Nanobody variants against bacterial holo-[acyl-carrier-protein] synthase

The target is bacterial holo-[acyl-carrier-protein] synthase.

Target sequence: MLHCGVDIVEIERVRRCLENPRFLARCFTEGERALLASRRHPAETAAGIWAAKEAFVKALGTGFRGVGFQDISVLRDRRGKPVLSLSPRAQALAGGGAIDVSISHDRTQAVAFVVML

Starting nanobody, numbered sequentially along the chain: EVQLLESGGGLVQPGGSLRLSCAASGFTFDEYPMSWVRQAPGKGPEWVSGINPDGRYKYYADSVKGRFTISRDNSKNTLYLQMNSLRAEDTAVYYCARLSRYNYYPLYDYRGQGTLVTVSS

Co-folded model of the target and the binder:
Amino acid sequence: MLHCGVDIVEIERVRRCLENPRFLARCFTEGERALLASRRHPAETAAGIWAAKEAFVKALGTGFRGVGFQDISVLRDRRGKPVLSLSPRAQALAGGGAIDVSISHDRTQAVAFVVML
Amino acid sequence: EVQLLESGGGLVQPGGSLRLSCAASGFTFDEYPMSWVRQAPGKGPEWVSGINPDGRYKYYADSVKGRFTISRDNSKNTLYLQMNSLRAEDTAVYYCARLSRYNYYPLYDYRGQGTLVTVSS
């Protein structure tokens, strides 16, 4: 059964939140914080990560009930393509099927799309 | 030629503090995000903390948040790491790193020779 989710996030909203260490610690995994630390302009990447987490939980159909932001890591493969890495809890809820994500942004918004098979 | 020179390491007792410095030269320091990476004996490298070019965004590994503070002085081309409440597990060689790209691999353009921090009774 195919499931999908999509989310759009305003980059400026996320940019303002990046100055808050509690937001960073609560909403991004350690791997994601290292990724953001490598970017000259991290707000776009952070907004894309946020949108991808929202899209993932929409694809699950549960919202963030039972799955938190720390259960989902949005990292990069060797080619720079976004990949989802899930905690055991999130993986159990998603099942064993294939999961993929795509992220895009313009100057003001980031969008992410998640597909589960 | 890009050069990064770490200093400020040493031997300290648990609960103590140290401040690391990294002098940067050979590039436009204020245009680059910077990080601290450490490597304990027998372990792989571990990202510790990072800071964006203008210093507004600061990032920490879970193992050090609340105890370590990263900062930079772009007028002096210097990166700092204030380390408080040090623990034995913080013992490592600490490297100043200029990261150009990050993904699943620990990717950074350059790092210095490192400075040794030993936390021991």

All structures and binding effects here are computed and await experimental confirmation.

1. Compared with the template, meaning the best design so far, does a binder carrying R56->H and N103->D bind better? Prediction: No, binding declines sharply. In the template, the binder's R56 in CDR2 forms a salt bridge with target E19, and its N103 in CDR3 grazes target D77 and R78. The candidate has no reliable pose. A mostly neutral histidine may lose the bridge, and aspartate may repel target D77, but the two effects cannot be separated.

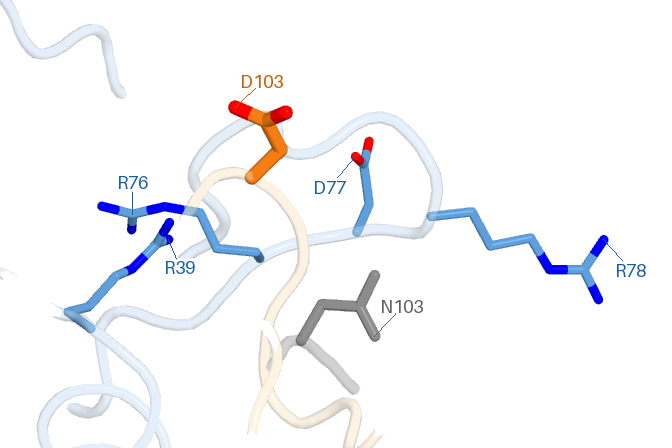
N103->D is laid onto the template's pose near target R39, R76, D77 and R78, with the old side chain gray, the new one orange and target residues blue. The close-ups each come from a single predicted structure, whose polar contacts are dashed; only those that persist from model to model count as bonds in the text.

2. Would Y59->M hurt the binder's grip on the target? Prediction: Yes, it would weaken binding greatly. This CDR2 tyrosine rests against target L24, L36 and A37, a nonpolar patch on the helices. With methionine, the binder cannot be placed with confidence. Methionine is also hydrophobic, so the patch seems to need the shape of the tyrosine ring as well.

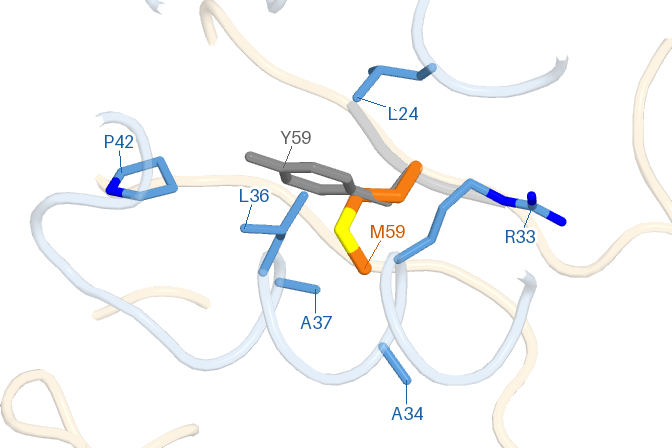
Y59->M is overlaid on the template's pose among target L24, R33, L36 and A37.

3. If Y105->G is introduced into CDR3, does binding go down? Prediction: Yes, it drops steeply. The tyrosine has no lasting contact with the target, and the candidate has no dependable pose, so contacts do not explain the loss. Glycine frees the backbone and removes a large ring, which may unsettle the loop.

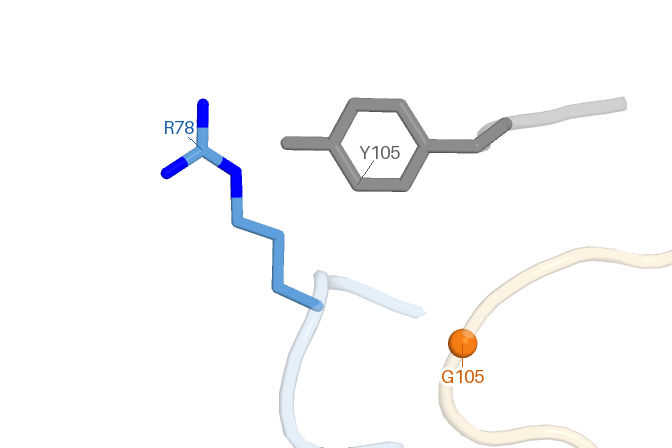
Y105->G appears on the template's pose with target R78.

4. Is Y104->K likely to harm binding? Prediction: Yes, it is likely very harmful. The binder's Y104 in CDR3 only brushes target D77. Lysine could in principle pair with that aspartate, but no trustworthy complex emerges. One possible reason is that target R76 and R78 flank the aspartate and repel an added positive charge.

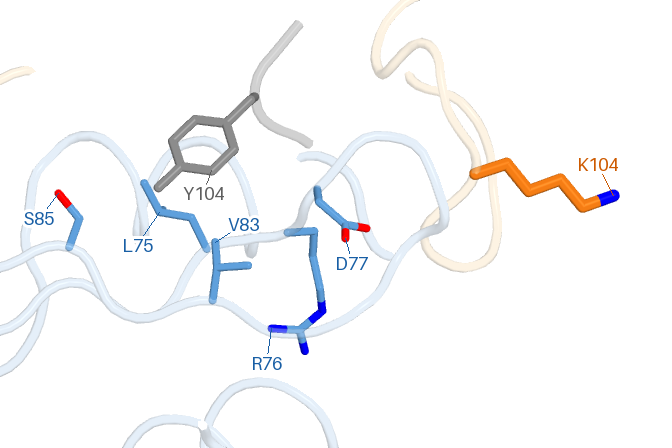
Y104->K is set on the template's pose beside target L75, R76 and D77.

5. Does Y57->Q compromise binding relative to the template? Prediction: Yes, severely. The binder's Y57 in CDR2 lies against target L18, E19 and P42, whereas the glutamine version finds no convincing placement. An aromatic face suits leucine and proline, and a flexible polar amide probably covers them poorly.

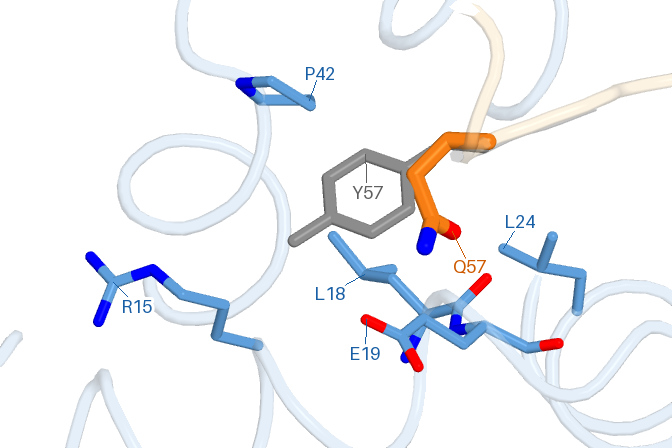
Y57->Q is overlaid on the template's pose near target L18, E19 and P42.

6. Does the candidate with Y59->L and R101->L improve on the template? Prediction: No, binding declines heavily. Before the changes, the binder's Y59 covers target L24, L36 and A37, and its R101 in CDR3 just reaches target S38. Afterward the pose is uncertain. Losing the ring is a plausible cause, given candidate 2, though neither change is isolated here.

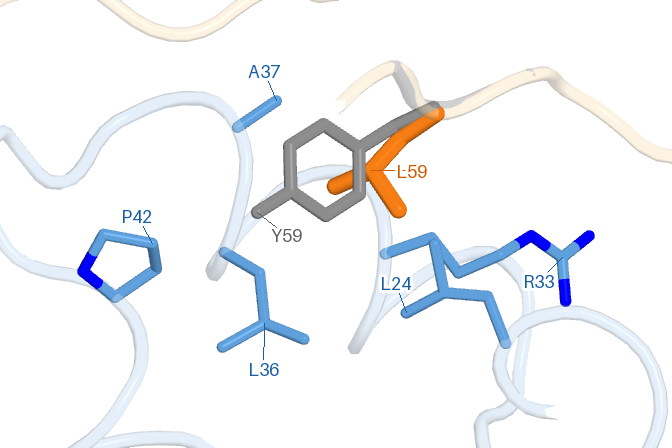
Y59->L is drawn on the template's pose with target L24, L36 and A37.

7. Would P33->D together with Y104->W loosen the binder's hold? Prediction: Yes, by a wide margin. The binder's P33 in CDR1 sits against target S38 and R40, while its Y104 skims target D77. No reliable pose shows what replaces these contacts. Aspartate may be costly to bury even near an arginine, or tryptophan may be too bulky.

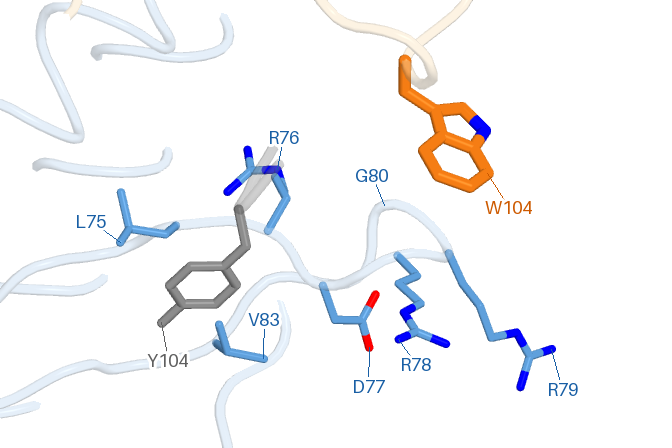
Y104->W is laid onto the template's pose along target L75 through G80.

8. If G50->D and Y105->F are introduced, does binding fall? Prediction: Probably, although the result is uncertain. The binder's G50 in CDR2 lightly touches target A37, and its Y105 has no regular partner on the target. The candidate's placement is unresolved. A carboxylate beside a nonpolar alanine could be unfavorable, but the missing tyrosine hydroxyl could matter too.

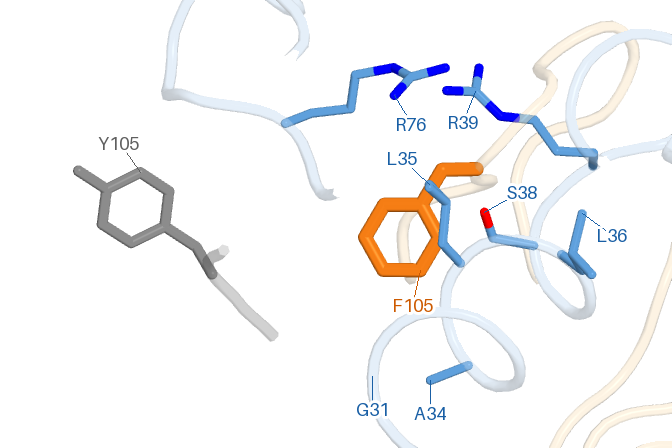
Y105->F appears on the template's pose with target A34, L35, S38 and R39.

9. Is R101->S likely to be harmful to binding? Prediction: No, it is likely highly beneficial, and this candidate becomes the template. The arginine only grazes target S38 and the serine holds no steady contact, so their own contacts do not account for the gain. In the new model, however, the binder's Y104 reaches the backbone of target L75, R76 and D77, suggesting that CDR3 settles differently.

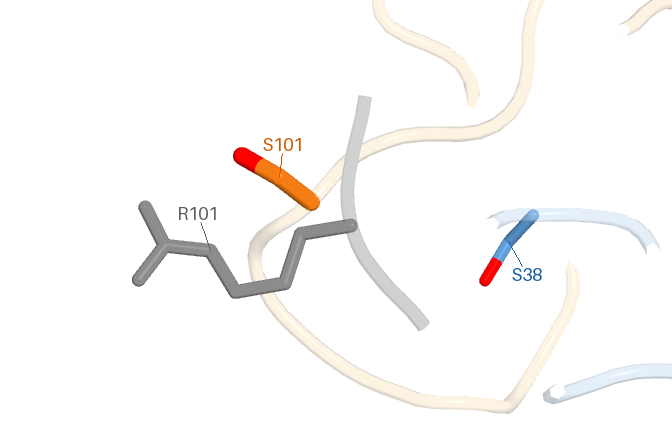
R101->S is shown with target S38.

10. Do P33->D and Y104->N together compromise binding? Prediction: Yes, badly. In the template, the binder's P33 meets target S38 and R40. Its Y104 leans on target L75 and R76 and hydrogen-bonds to their backbone and that of D77. The candidate has no credible pose. It shares P33->D with candidate 7, which casts suspicion on the aspartate without isolating it.

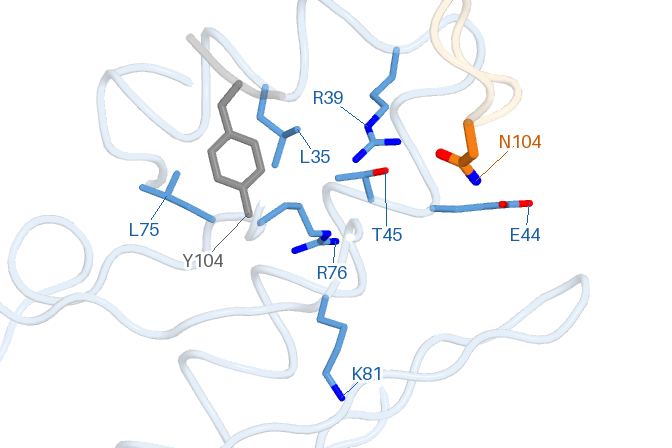
Y104->N is overlaid on the template's pose near target L35, R39, L75 and R76.

11. Compared with the template, does Y104->N alone improve binding? Prediction: Yes, binding improves, and the change is carried forward. The tyrosine's hydrogen bonds give way to light contacts with target L35 and D77 through G80, which do not obviously explain a gain. A small neutral amide may fit this arginine-rich stretch more easily. The result also points to P33->D as the damaging change in candidate 10.

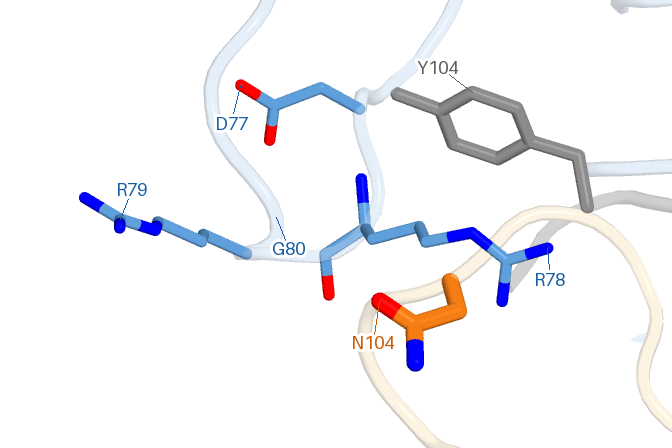
Y104->N is shown near target D77, R78, R79 and G80, with the old binder laid onto the new pose.

12. Would Y105->G hurt the grip of this updated template? Prediction: Yes, it would weaken binding greatly. Neither tyrosine nor glycine keeps a steady contact with the target, so contacts again offer no explanation. The same loss in two backgrounds supports the inference that the binder's Y105 helps shape CDR3.

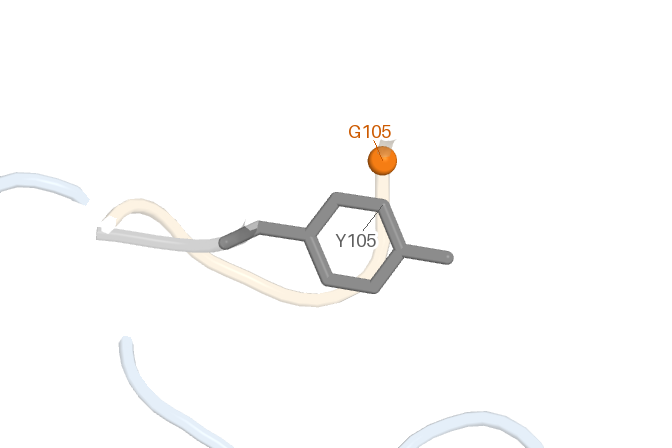
Y105->G is shown with the old binder laid onto the new pose and no target residue close enough to draw.

13. If P33->G and S101->R go in together, does binding go down? Prediction: No, it goes up, and both changes enter the template. The proline's packing against target S38 and R40 becomes a light touch of glycine on target A37 and S38. Binder position 101 goes from grazing target S38 to grazing R39. Nearby, the binder's E31 and Y32 lose their hold on target R40, but the backbone of its D30 now hydrogen-bonds to that residue, and its N52 bonds to the backbone of target R39 and R40. Glycine may let this target loop sit differently, though neither change can be credited alone.

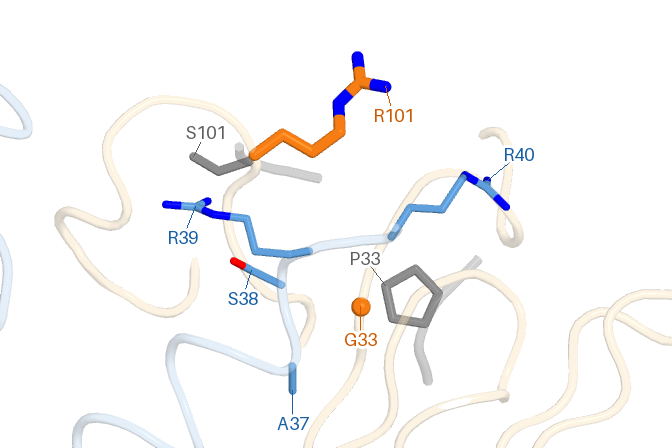
P33->G and S101->R are shown with target A37, S38, R39 and R40.

14. Is G33->W likely to harm binding? Prediction: Yes, it is likely very harmful. The binder's glycine lies just within reach of target A37 and S38, and with tryptophan no dependable complex is found. The large indole probably crowds the end of that target helix and the loop after it.

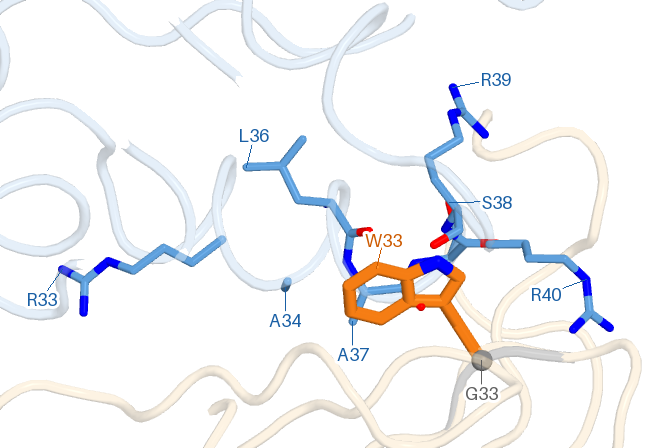
G33->W is set on the template's pose near target A37, S38, R39 and R40.

15. Do Y59->W and Y105->Q compromise binding relative to the template? Prediction: Yes, severely. The binder's Y59 covers target L24, R33, L36 and A37. Tryptophan lies on target R33, A34 and A37 and bonds to the backbone of R33, but leaves both leucines. The binder's Y105 by now rests on target D77 and R78, whereas glutamine only skims target L75 and R78. Elsewhere, binder N103 gains packing on target R78, but binder W47 and Y60 lose contact with target R33, and binder D62 loses its hydrogen bond to target E30. Either change could be responsible.

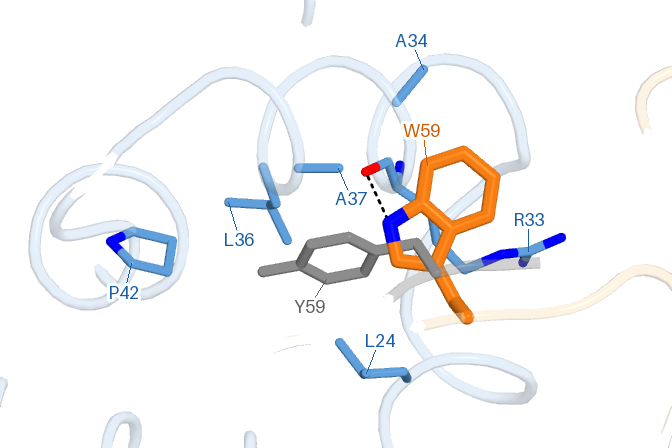
Y59->W is shown among target L24, R33, A34, L36 and A37.

16. Does the version with G50->Y and L99->W bind better than the template? Prediction: No, binding declines sharply. The binder's G50 brushes target A37, and its L99 in CDR3 fits against target A37 and S38. The candidate cannot be placed reliably. Both changes add bulk beside the same helical turn, so crowding by one or both is plausible.

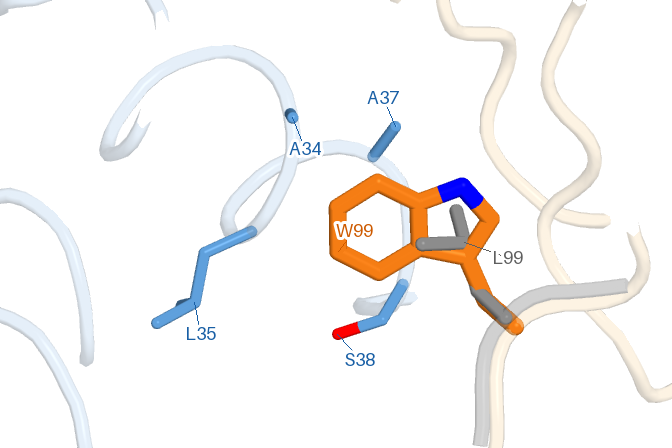
L99->W is overlaid on the template's pose by target A34, L35, A37 and S38.

17. Would K58->L weaken the binder's grip? Prediction: No, binding should hold steady, and the template stays as it is. Lysine and leucine each make only glancing contact with target L24. Although this CDR2 position lies between two sensitive tyrosines, its side chain appears to contribute little.

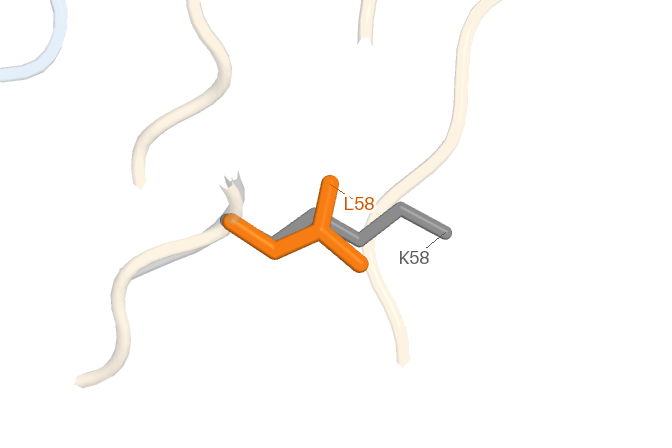
K58->L is shown with no target residue near enough to draw.

18. If N103->E is introduced, does binding drop? Prediction: No, it stays about level, and the template keeps asparagine. The binder's N103 hydrogen-bonds to the backbone of target R78 and rests on target G80. Glutamate instead forms salt bridges with target R39 and R76 and a hydrogen bond to target T45. The backbones of binder R101 and Y105 gain bonds to target R39 and D77, respectively. However, binder N52 loses its bond to target R39, and binder N104 loses its contacts with target L35 and S38. Gains and losses appear to cancel.

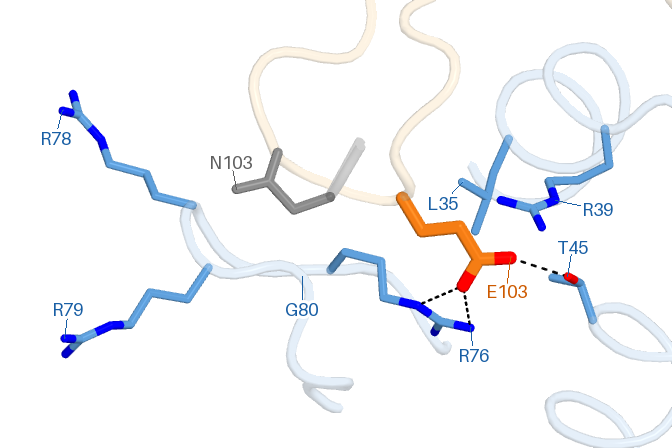
N103->E is shown with target R39, T45, R76, R78 and G80.

The best design overall is candidate 13, which is predicted to bind far better than the start and has a confidently modelled interface. Because position 101 returns to arginine, its net changes are P33->G and Y104->N.

Final sequence: EVQLLESGGGLVQPGGSLRLSCAASGFTFDEYGMSWVRQAPGKGPEWVSGINPDGRYKYYADSVKGRFTISRDNSKNTLYLQMNSLRAEDTAVYYCARLSRYNNYPLYDYRGQGTLVTVSS

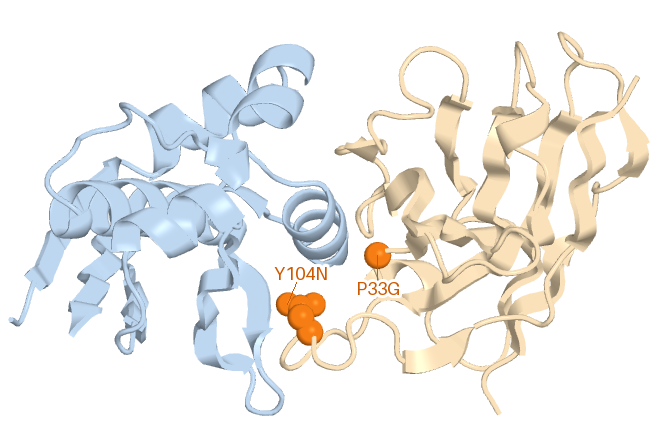
The final complex shows the target in pale blue and the binder in pale orange, with P33->G and Y104->N as orange spheres.

The predictions favor a binder that covers the target's helices with aromatic and nonpolar side chains. Tyrosine is preferred at binder position 57, against target L18 and P42, and at 59, against target L24, R33, L36 and A37. The binder's W47, L99 and L107 extend this surface, and its D62 forms a salt bridge with target R33, though none of these is varied alone.

Along the target's loops, the models favor compact residues and hydrogen bonds. With glycine at binder position 33, the binder's D30 and N52 hold the loop containing target R39 and R40. In CDR3, position 104 does best with asparagine, which ends up bonded to target S38 and R39, and 105 with tyrosine. Position 103 accepts asparagine or glutamate, while the preference at 101 may depend on its surroundings.

The predictions disfavor aspartate or tryptophan at binder position 33, lysine at 104, glycine at 105, the tested replacements for the CDR2 tyrosines, and added bulk at 50 and 99 together. Although the site is rich in arginine, no candidate that adds an acidic side chain is predicted to bind better.